# Minibinder mutations against a Bacteroidota multiubiquitin protein

The target is a multiubiquitin domain-containing protein from Bacteroidota.

Target sequence: MSKETNPSMHGTRGTKALQLTIEGKPYEWHEQYISGAQIKHLANISVDAEIYLAVKEPWKDEPISNDEKVNLARPEIEHFYIKQKLKYTVDGKEFDSDRQYIQGSTIRKKGEIPDGYEIFLSIKGPWEDERISDDVWVDLARPGIEHFYGCKPNTNNG

Starting binder: MTEAEVRRRVDELLEEILDNEGDPILRNGYAAELAGLYYSPYRRYFSDSQLFVAKDLIRRYHQ

A model of the two together, with the target as the first chain:
């Protein structure tokens, strides 16, 4: 727990405190550097969450690991946010993914779809649902929520 | 490398990158190996979905 350096001054503390935002809310920090774990603790976020440091377009926002330290003494206030998890369903049950792409085998495991069953991605009519084999990578970052289901194969044993 | 070996290794690399996006050292290292396969004659062995994901992750994490 960080100790405040000068709480008894004339009610003004701006020049020694460094500022950051987390999920849009303002926070103060009293050291030059803050780690990903400290950011999460400060904002009451699970240590397993992924957080990002916002950067100027066209550069990509930076993921911040728990051990990574960020310099808060830069000229502007640093802004952090939680990476949004992507939702999908399997047989009507909701799941979250912290990855943009998942394989059919992951869908099978999470949805507890039995071996031998086929997996389908629901496609709006009149087009056919898309079969997802275990080795296929699926993009979950498309608009909306991807809905998968398991189905016994339509087999006539030869 | 055979087509099956390439496909298996590409899946492994994609998995490692996606599981380690918050670790630039590991993430970028795996992305570099993936790029090595992608910019070699072995690219012809990638599946369509592997090509799509690999292109995206290489663009993101391999200079």
């Amino acid at each position: 727990m960080s100790k405040e350096t000068n709480p008894s001054m004339h009610g003004t503390r701006g020049t020694k405190a460094l500022q950051l935002t987390i999920e849009g809310k303002p926070y103060e920090w009293h050291e030059q550097y803050i780690s990903g774990a400290q950011i999460k603790h400060l904002a009451n976020i699970s240590v397993d969450a992924e957080i990002y440091l916002a950067v100027k377009e066209p550069w990509k926002d930076e993921p911040i690991s728990n051990d990574e330290k960020v310099n808060l003494a830069r000229p502007e206030i640093e802004h952090f946010y939680i990476k949004q998890k992507l939702k999908y369903t399997v047989d009507g049950k909701e799941f979250d993914s912290d990855r943009q792409y998942i394989q059919g085998s992951t869908i099978r495991k999470k949805g507890e779809i039995p071996d031998g069953y086929e997996i389908f991605l629901s496609i709006k009519g009149p087009w056919e649902d898309e079969r997802i084999s275990d080795d296929v990578w699926v993009d979950l970052a498309r608009p909306g929520i991807e809905h998968f289901y398991g189905c016994k194969p339509n087999t006539n044993n030869g | 490398m055979t087509e099956a070996e390439v496909r298996r290794r590409v899946d492994e690399l994609l998995e490692e990158i996606l599981d380690n996006e918050g670790d630039p050292i590991l993430r970028n290292g795996y992305a570099a190996e993936l790029a090595g396969l992608y910019y070699s004659p072995y690219r012809r062995y990638f599946s369509d979905s592997q090509l799509f994901v690999a292109k995206d992750l290489i663009r993101r994490y391999h200079q």

All structures and binding effects described here are computed predictions, not measurements.

## The loop after helix 1

If p.Gly22His is engineered into the binder, the target is predicted to find it a far tighter partner. Gly22, in the loop after helix 1, only grazes the target's Pro63 and Ser65. His22 rests against target Tyr52 and forms a hydrogen bond with Asp61, backbone to backbone. The binder also shifts, giving up the salt bridge from its Glu21 to target Lys83 but separating its Arg60 from the like-charged target Lys60. Both the new contacts and the repositioning may help. This mutant becomes the parent sequence.

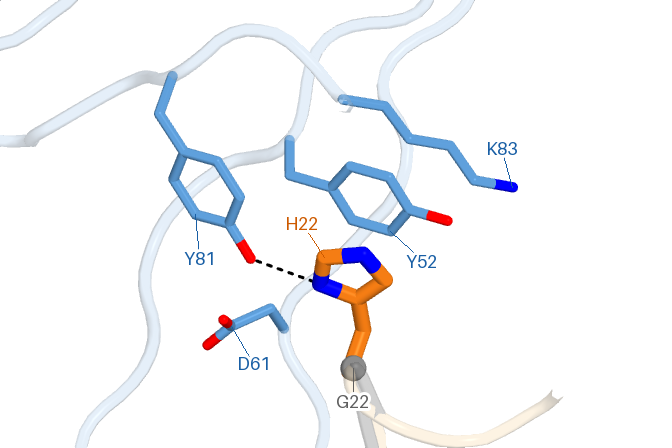
Position 22 in p.Gly22His, with the old binder laid onto the new pose: old residue gray, new side chain orange, and target Tyr52, Asp61, Tyr81 and Lys83 blue. In every panel, a dashed line is a polar contact in that particular model; the text follows the consensus of the predictions, so the two can differ.

## The surface around target Arg99, Tyr101 and Trp137

After p.Asp56Val, the binder is predicted to hold the target far more loosely than the parent sequence does. Asp56, on helix 4, hydrogen-bonds to target Tyr101, which a valine side chain cannot do. The mutant has no reliable placement on the target, suggesting that this sequence depends on the bond.

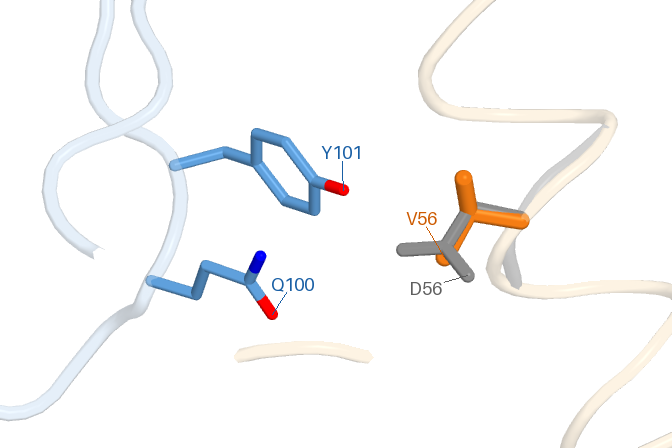
The p.Asp56Val mutation laid onto the parent's pose, beside target Gln100 and Tyr101.

The p.Leu14Phe mutant's computed affinity seems about the same as the parent's. Both side chains lie against target Trp137 from helix 1, while the binder's Leu18 loses its contact with that ring. The larger aromatic residue may simply trade one nonpolar contact for another.

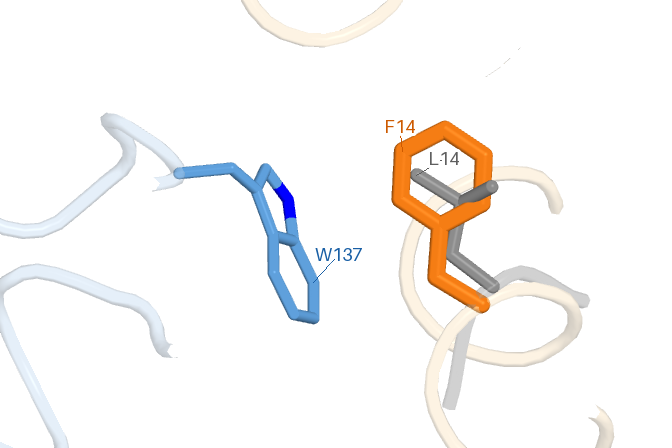
The p.Leu14Phe mutation beside target Trp137.

With p.Glu15Ser, the binder is expected to bind much as before. Glu15, on helix 1, forms a salt bridge with target Arg99 and leans on Trp137, whereas serine scarcely reaches either. The bridge appears dispensable, perhaps because the binder's Asp19 also pairs with Arg99. The parent keeps Leu14 and Glu15.

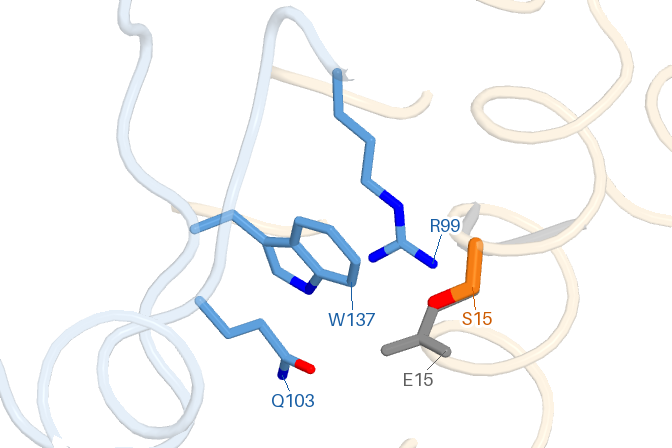
The p.Glu15Ser mutation with target Arg99, Gln103 and Trp137.

## The loop and neighboring helices

The binder bearing p.His22Leu is predicted to engage the target far less tightly than the parent does. Leu22 keeps no steady contact, losing both target Tyr52 and the backbone bond to Asp61. The binder's Asp19, Asp23 and Pro24 also lose contacts. Leucine has the same backbone groups as histidine, so the ring probably helps hold the loop where that bond can form.

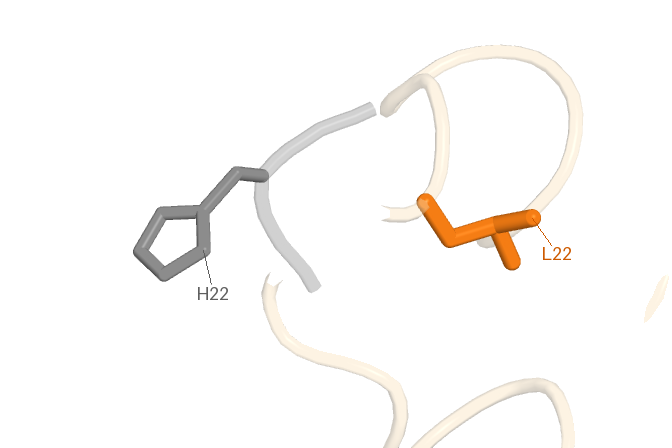
The p.His22Leu mutation, with the old binder laid onto the new pose and no target residue close enough to draw.

If p.Leu18Asp is introduced, the target is expected to find the binder a far looser partner. Leu18, on helix 1, nestles among target Arg99, Tyr101 and Trp137, and the mutant cannot be placed with confidence. Despite the nearby arginine, a short, charged side chain probably costs too much to bury against two aromatic rings.

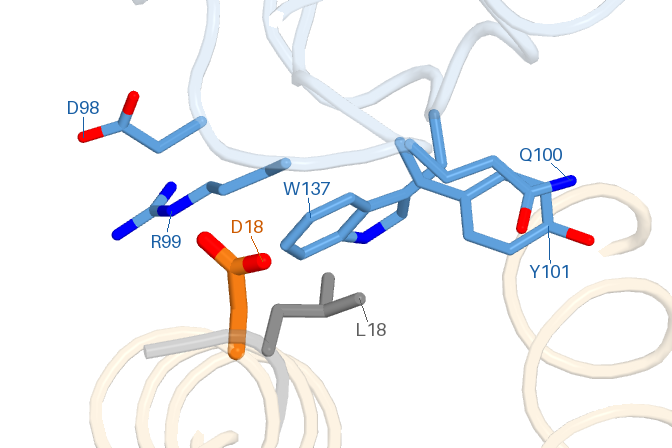
The p.Leu18Asp mutation laid onto the parent's pose, among target Asp98, Arg99, Gln100, Tyr101 and Trp137.

After p.Leu18Ala, the modelled hold on the target is far looser than the parent's. Alanine still touches target Arg99 but misses Tyr101 and Trp137, and the salt bridge from binder Arg27 to target Glu57 disappears. No charge is added this time, which suggests that position 18 also needs reach.

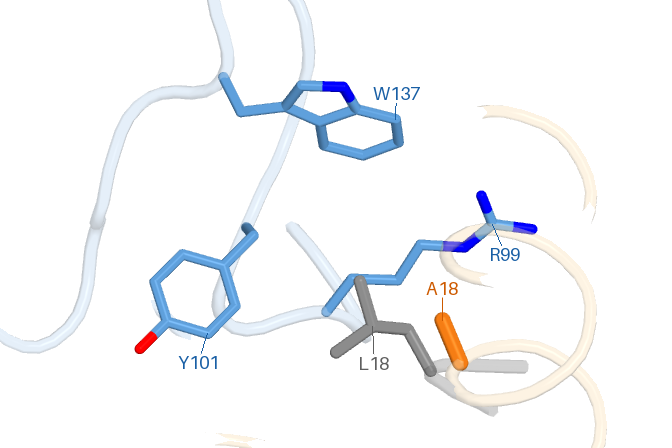
The p.Leu18Ala mutation with target Arg99, Tyr101 and Trp137.

The p.Arg27Phe mutant's predicted affinity is far below the parent's. Arg27, on helix 2, pairs with the negative charge of target Glu57. Phenylalanine offers that carboxylate no comparable partner, and no dependable binding arrangement emerges.

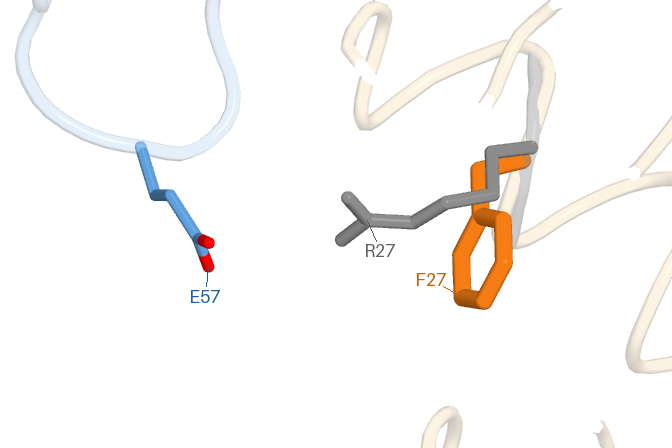
The p.Arg27Phe mutation laid onto the parent's pose, near target Glu57.

Carrying p.Asp56Ser, the binder is predicted to bind far less readily, and its position becomes uncertain. Serine can form hydrogen bonds, but it is shorter than aspartate and may not reach target Tyr101. Polarity alone does not seem to replace Asp56 in this parent.

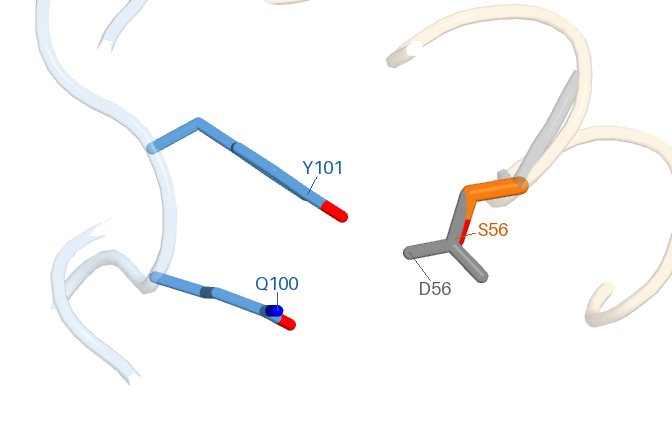
The p.Asp56Ser mutation laid onto the parent's pose, beside target Gln100 and Tyr101.

The binder bearing p.Arg27Ile engages the target far less tightly than the parent in the prediction, with no convincing placement. Like phenylalanine, isoleucine cannot form the salt bridge to target Glu57. Two differently shaped hydrophobic residues fare alike, hinting that this site prefers a polar or charged side chain.

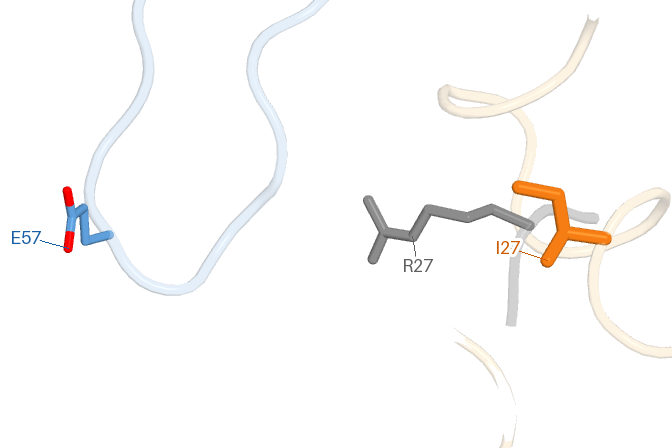
The p.Arg27Ile mutation near target Glu57.

## Helix 1 at target Gln103 and Trp137

If p.Asp11Arg is built in, the target is predicted to find the binder a far looser partner. Asp11 hydrogen-bonds to target Gln103 and Trp137 and also sits against the tryptophan ring. The mutant yields no trustworthy complex. Arginine is much longer, and it cannot accept a hydrogen bond from the ring's NH as aspartate can.

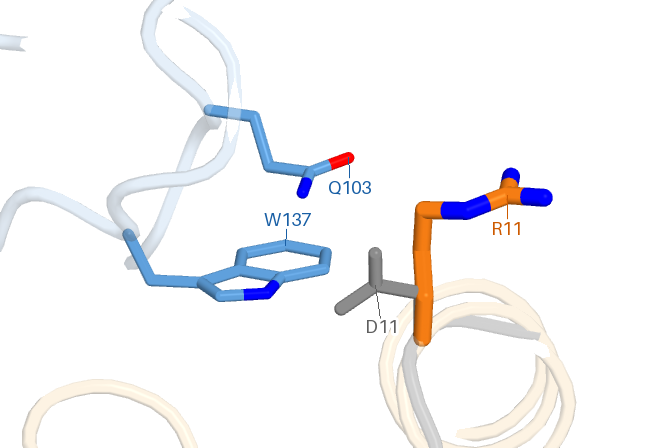
The p.Asp11Arg mutation laid onto the parent's pose, with target Gln103 and Trp137.

After p.Asp11Ser, the binder is expected to hold on far more loosely than the parent. Serine only brushes target Gln103 and Trp137, and both hydrogen bonds are gone. Added contact between binder Glu15 and target Arg99 does not compensate. Position 11 seems to need an acceptor at the length aspartate provides.

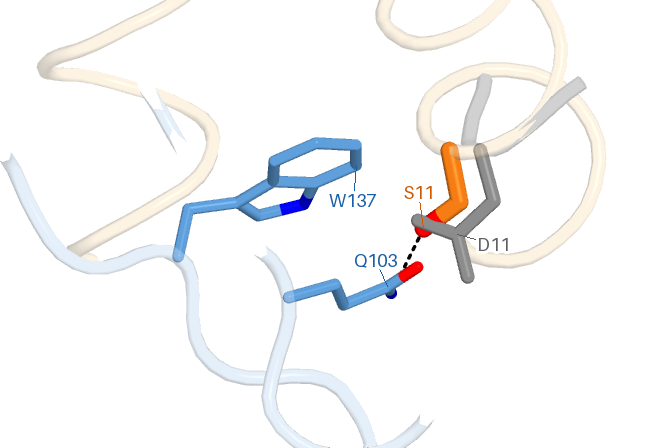
The p.Asp11Ser mutation with target Gln103 and Trp137.

## The start of helix 2

The p.Pro24Ala mutant's computed affinity is far lower than the parent's, and its placement is unreliable. Pro24 lies against target Glu57 and Pro58. Alanine offers less contact surface and lacks the ring that restrains the backbone, so both fit and local shape may suffer.

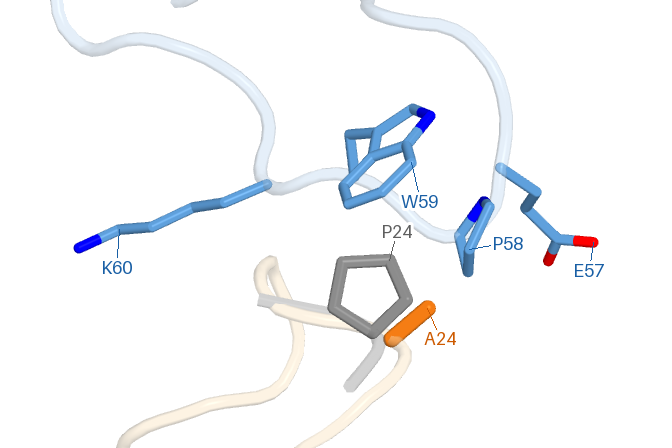
The p.Pro24Ala mutation beside target Glu57, Pro58, Trp59 and Lys60.

## Helices 1 and 4 against the aromatic residues

With p.Asp11Ser, p.Leu14Gly and p.Asp56His together, the binder is predicted to bind far less readily, and no credible complex forms. The replaced residues supply hydrogen bonds to target Gln103, Trp137 and Tyr101, plus nonpolar contact with Trp137. Glycine also tends to destabilize helices. Since p.Asp11Ser is costly by itself, the effects of the other two remain unknown.

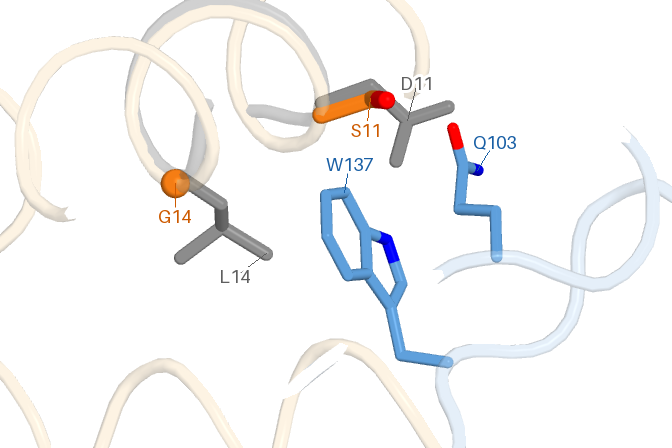
The p.Asp11Ser and p.Leu14Gly mutations laid onto the parent's pose, with target Gln103 and Trp137.

The binder bearing p.Leu18Gln is predicted to engage the target more tightly than the parent does. Glutamine gives up leucine's contact with target Trp137 but still lies along Arg99 and Tyr101, and it adds hydrogen bonds to the backbone of Gln100 and Tyr101. Binder Ile25 also gains a backbone hydrogen bond with target Pro58. Longer than aspartate and uncharged, glutamine appears to fill the space while satisfying the target's polar backbone groups. This mutant becomes the parent sequence, carrying His22 and Gln18.

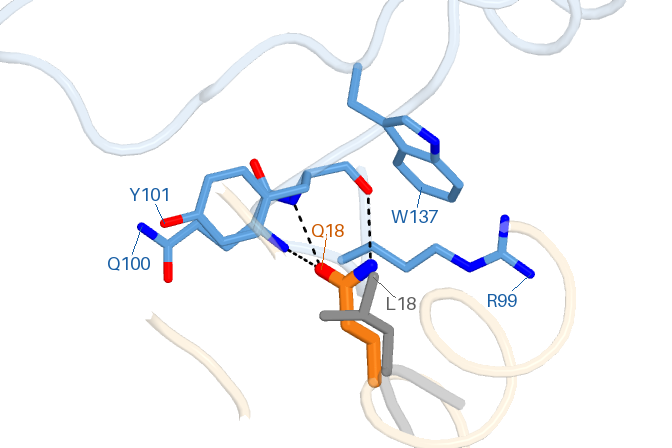
The p.Leu18Gln mutation with target Arg99, Gln100, Tyr101 and Trp137.

If p.Leu14Ala, p.Glu15Tyr and p.Gln18Val are combined, the target is expected to find the binder a far looser partner than the new parent. No reliable placement results. Alanine offers target Trp137 less surface, tyrosine cannot keep the salt bridge to Arg99, and valine cannot make glutamine's bonds to the target backbone. Any of these could contribute.

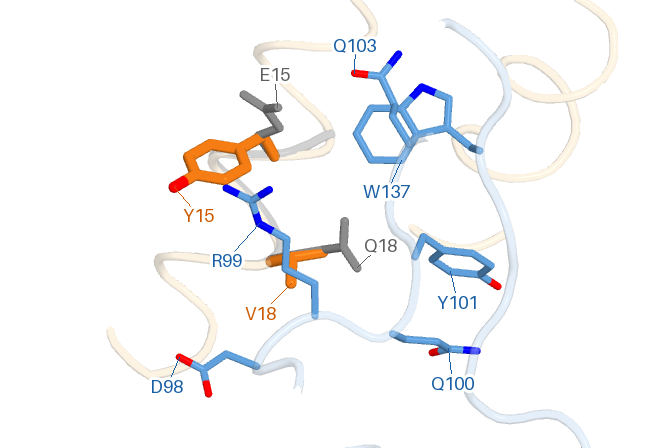
The p.Gln18Val and p.Glu15Tyr mutations laid onto the parent's pose, with target Asp98, Arg99, Gln100, Tyr101, Gln103 and Trp137.

After p.Val53Met, the predicted hold is far looser than the parent's, and the binder's position is uncertain. Val53, on helix 4, fits against target Tyr101 and Trp137. Methionine is also nonpolar, but its longer chain may crowd a space suited to a compact residue.

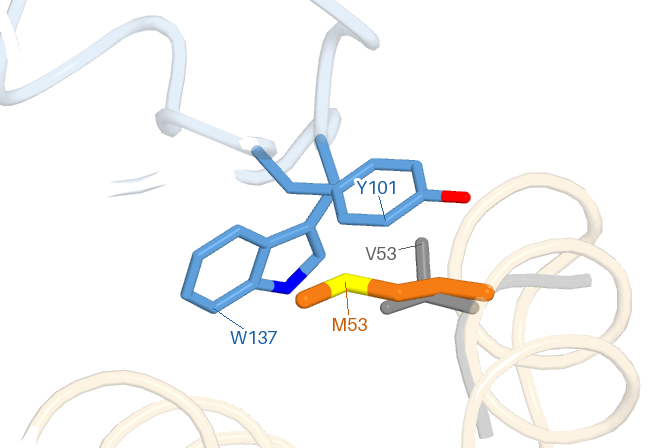
The p.Val53Met mutation with target Tyr101 and Trp137.

The p.Ser49Met mutant's modelled affinity is far lower than the parent's. Ser49, also on helix 4, touches target Trp137 and hydrogen-bonds to its backbone. Methionine keeps the contact but loses the bond. Farther away, binder Ile25 loses its backbone bond to target Pro58, and Arg27 its salt bridge to Glu57, so the extra bulk may nudge the binder out of position.

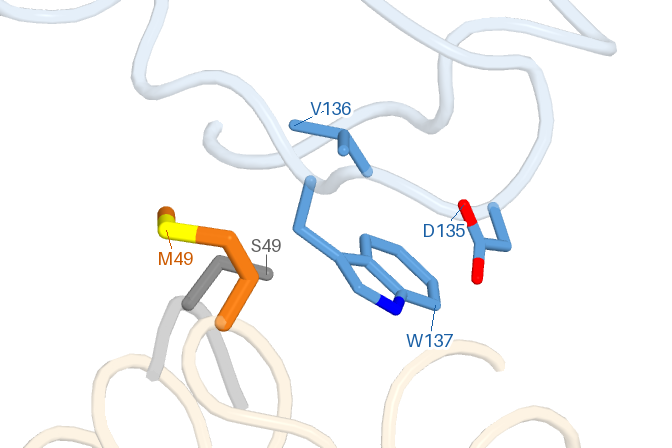
The p.Ser49Met mutation beside target Asp135, Val136 and Trp137.

With p.Asp11Asn, p.Leu14Phe and p.Asp56Val together, the binder is predicted to bind more readily than the parent. Asn11 keeps the hydrogen bond and contact with target Trp137, though not the bond to Gln103. Phe14 takes leucine's place against Trp137, and Val56 rests on Tyr101 instead of hydrogen-bonding to it. Binder Glu15 and Val53 lose touch with Trp137, and Arg27 loses its salt bridge to target Glu57.

The contacts do not readily explain the gain, and no single mutation can take the credit. Before Gln18 was present, p.Leu14Phe alone changed little and p.Asp56Val alone was strongly unfavorable, so a mutation's effect can depend on the surrounding sequence. All three are carried forward.

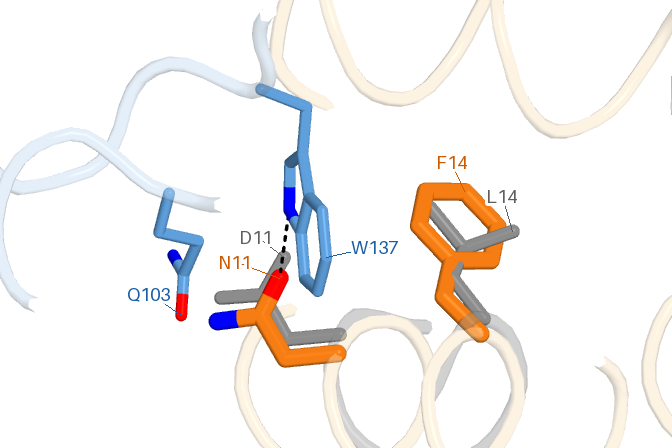
The p.Asp11Asn and p.Leu14Phe mutations with target Gln103 and Trp137.

## The whole interface

The best design carries p.Asp11Asn, p.Leu14Phe, p.Leu18Gln, p.Gly22His and p.Asp56Val. Its interface is modelled with confidence, and it is predicted to bind far better than the starting binder.

Final binder: MTEAEVRRRVNELFEEIQDNEHDPILRNGYAAELAGLYYSPYRRYFSDSQLFVAKVLIRRYHQ

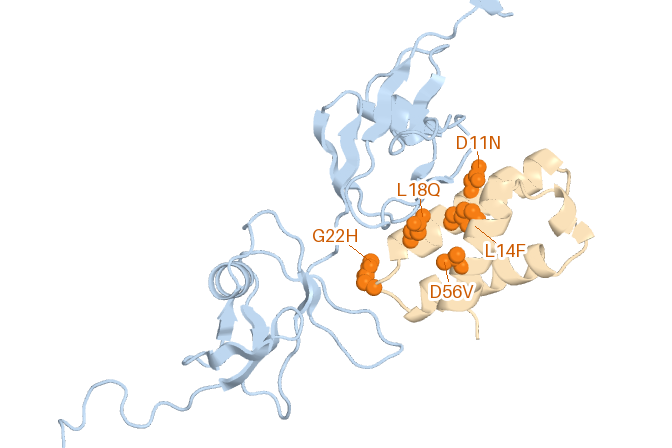
The final complex, with the target pale blue, the binder pale orange and side chains that differ from the start as orange spheres.

The predictions favor a binder that surrounds target Trp137 and Tyr101 with close contacts and well-placed hydrogen bonds. Around Trp137, that means an acceptor the size of aspartate or asparagine at binder position 11, leucine or phenylalanine at 14, and a small hydrogen-bonding serine at 49. Around Tyr101, they favor a compact valine at 53 and a glutamine at 18 that reaches the target backbone. Position 56 takes aspartate, or valine in the company of Asn11, Phe14 and Gln18.

Elsewhere, they favor His22 against target Tyr52 and Pro24 against Pro58. Acidic residues at binder positions 15 and 19 complement target Arg99, though Glu15 appears replaceable by serine. Arg27 is worth keeping even though its salt bridge is absent from the final model.

The choices predicted to weaken binding are serine or arginine at 11, alanine or aspartate at 18, leucine at 22, alanine at 24, hydrophobic residues at 27, methionine at 49 or 53, and replacing Asp56 on its own.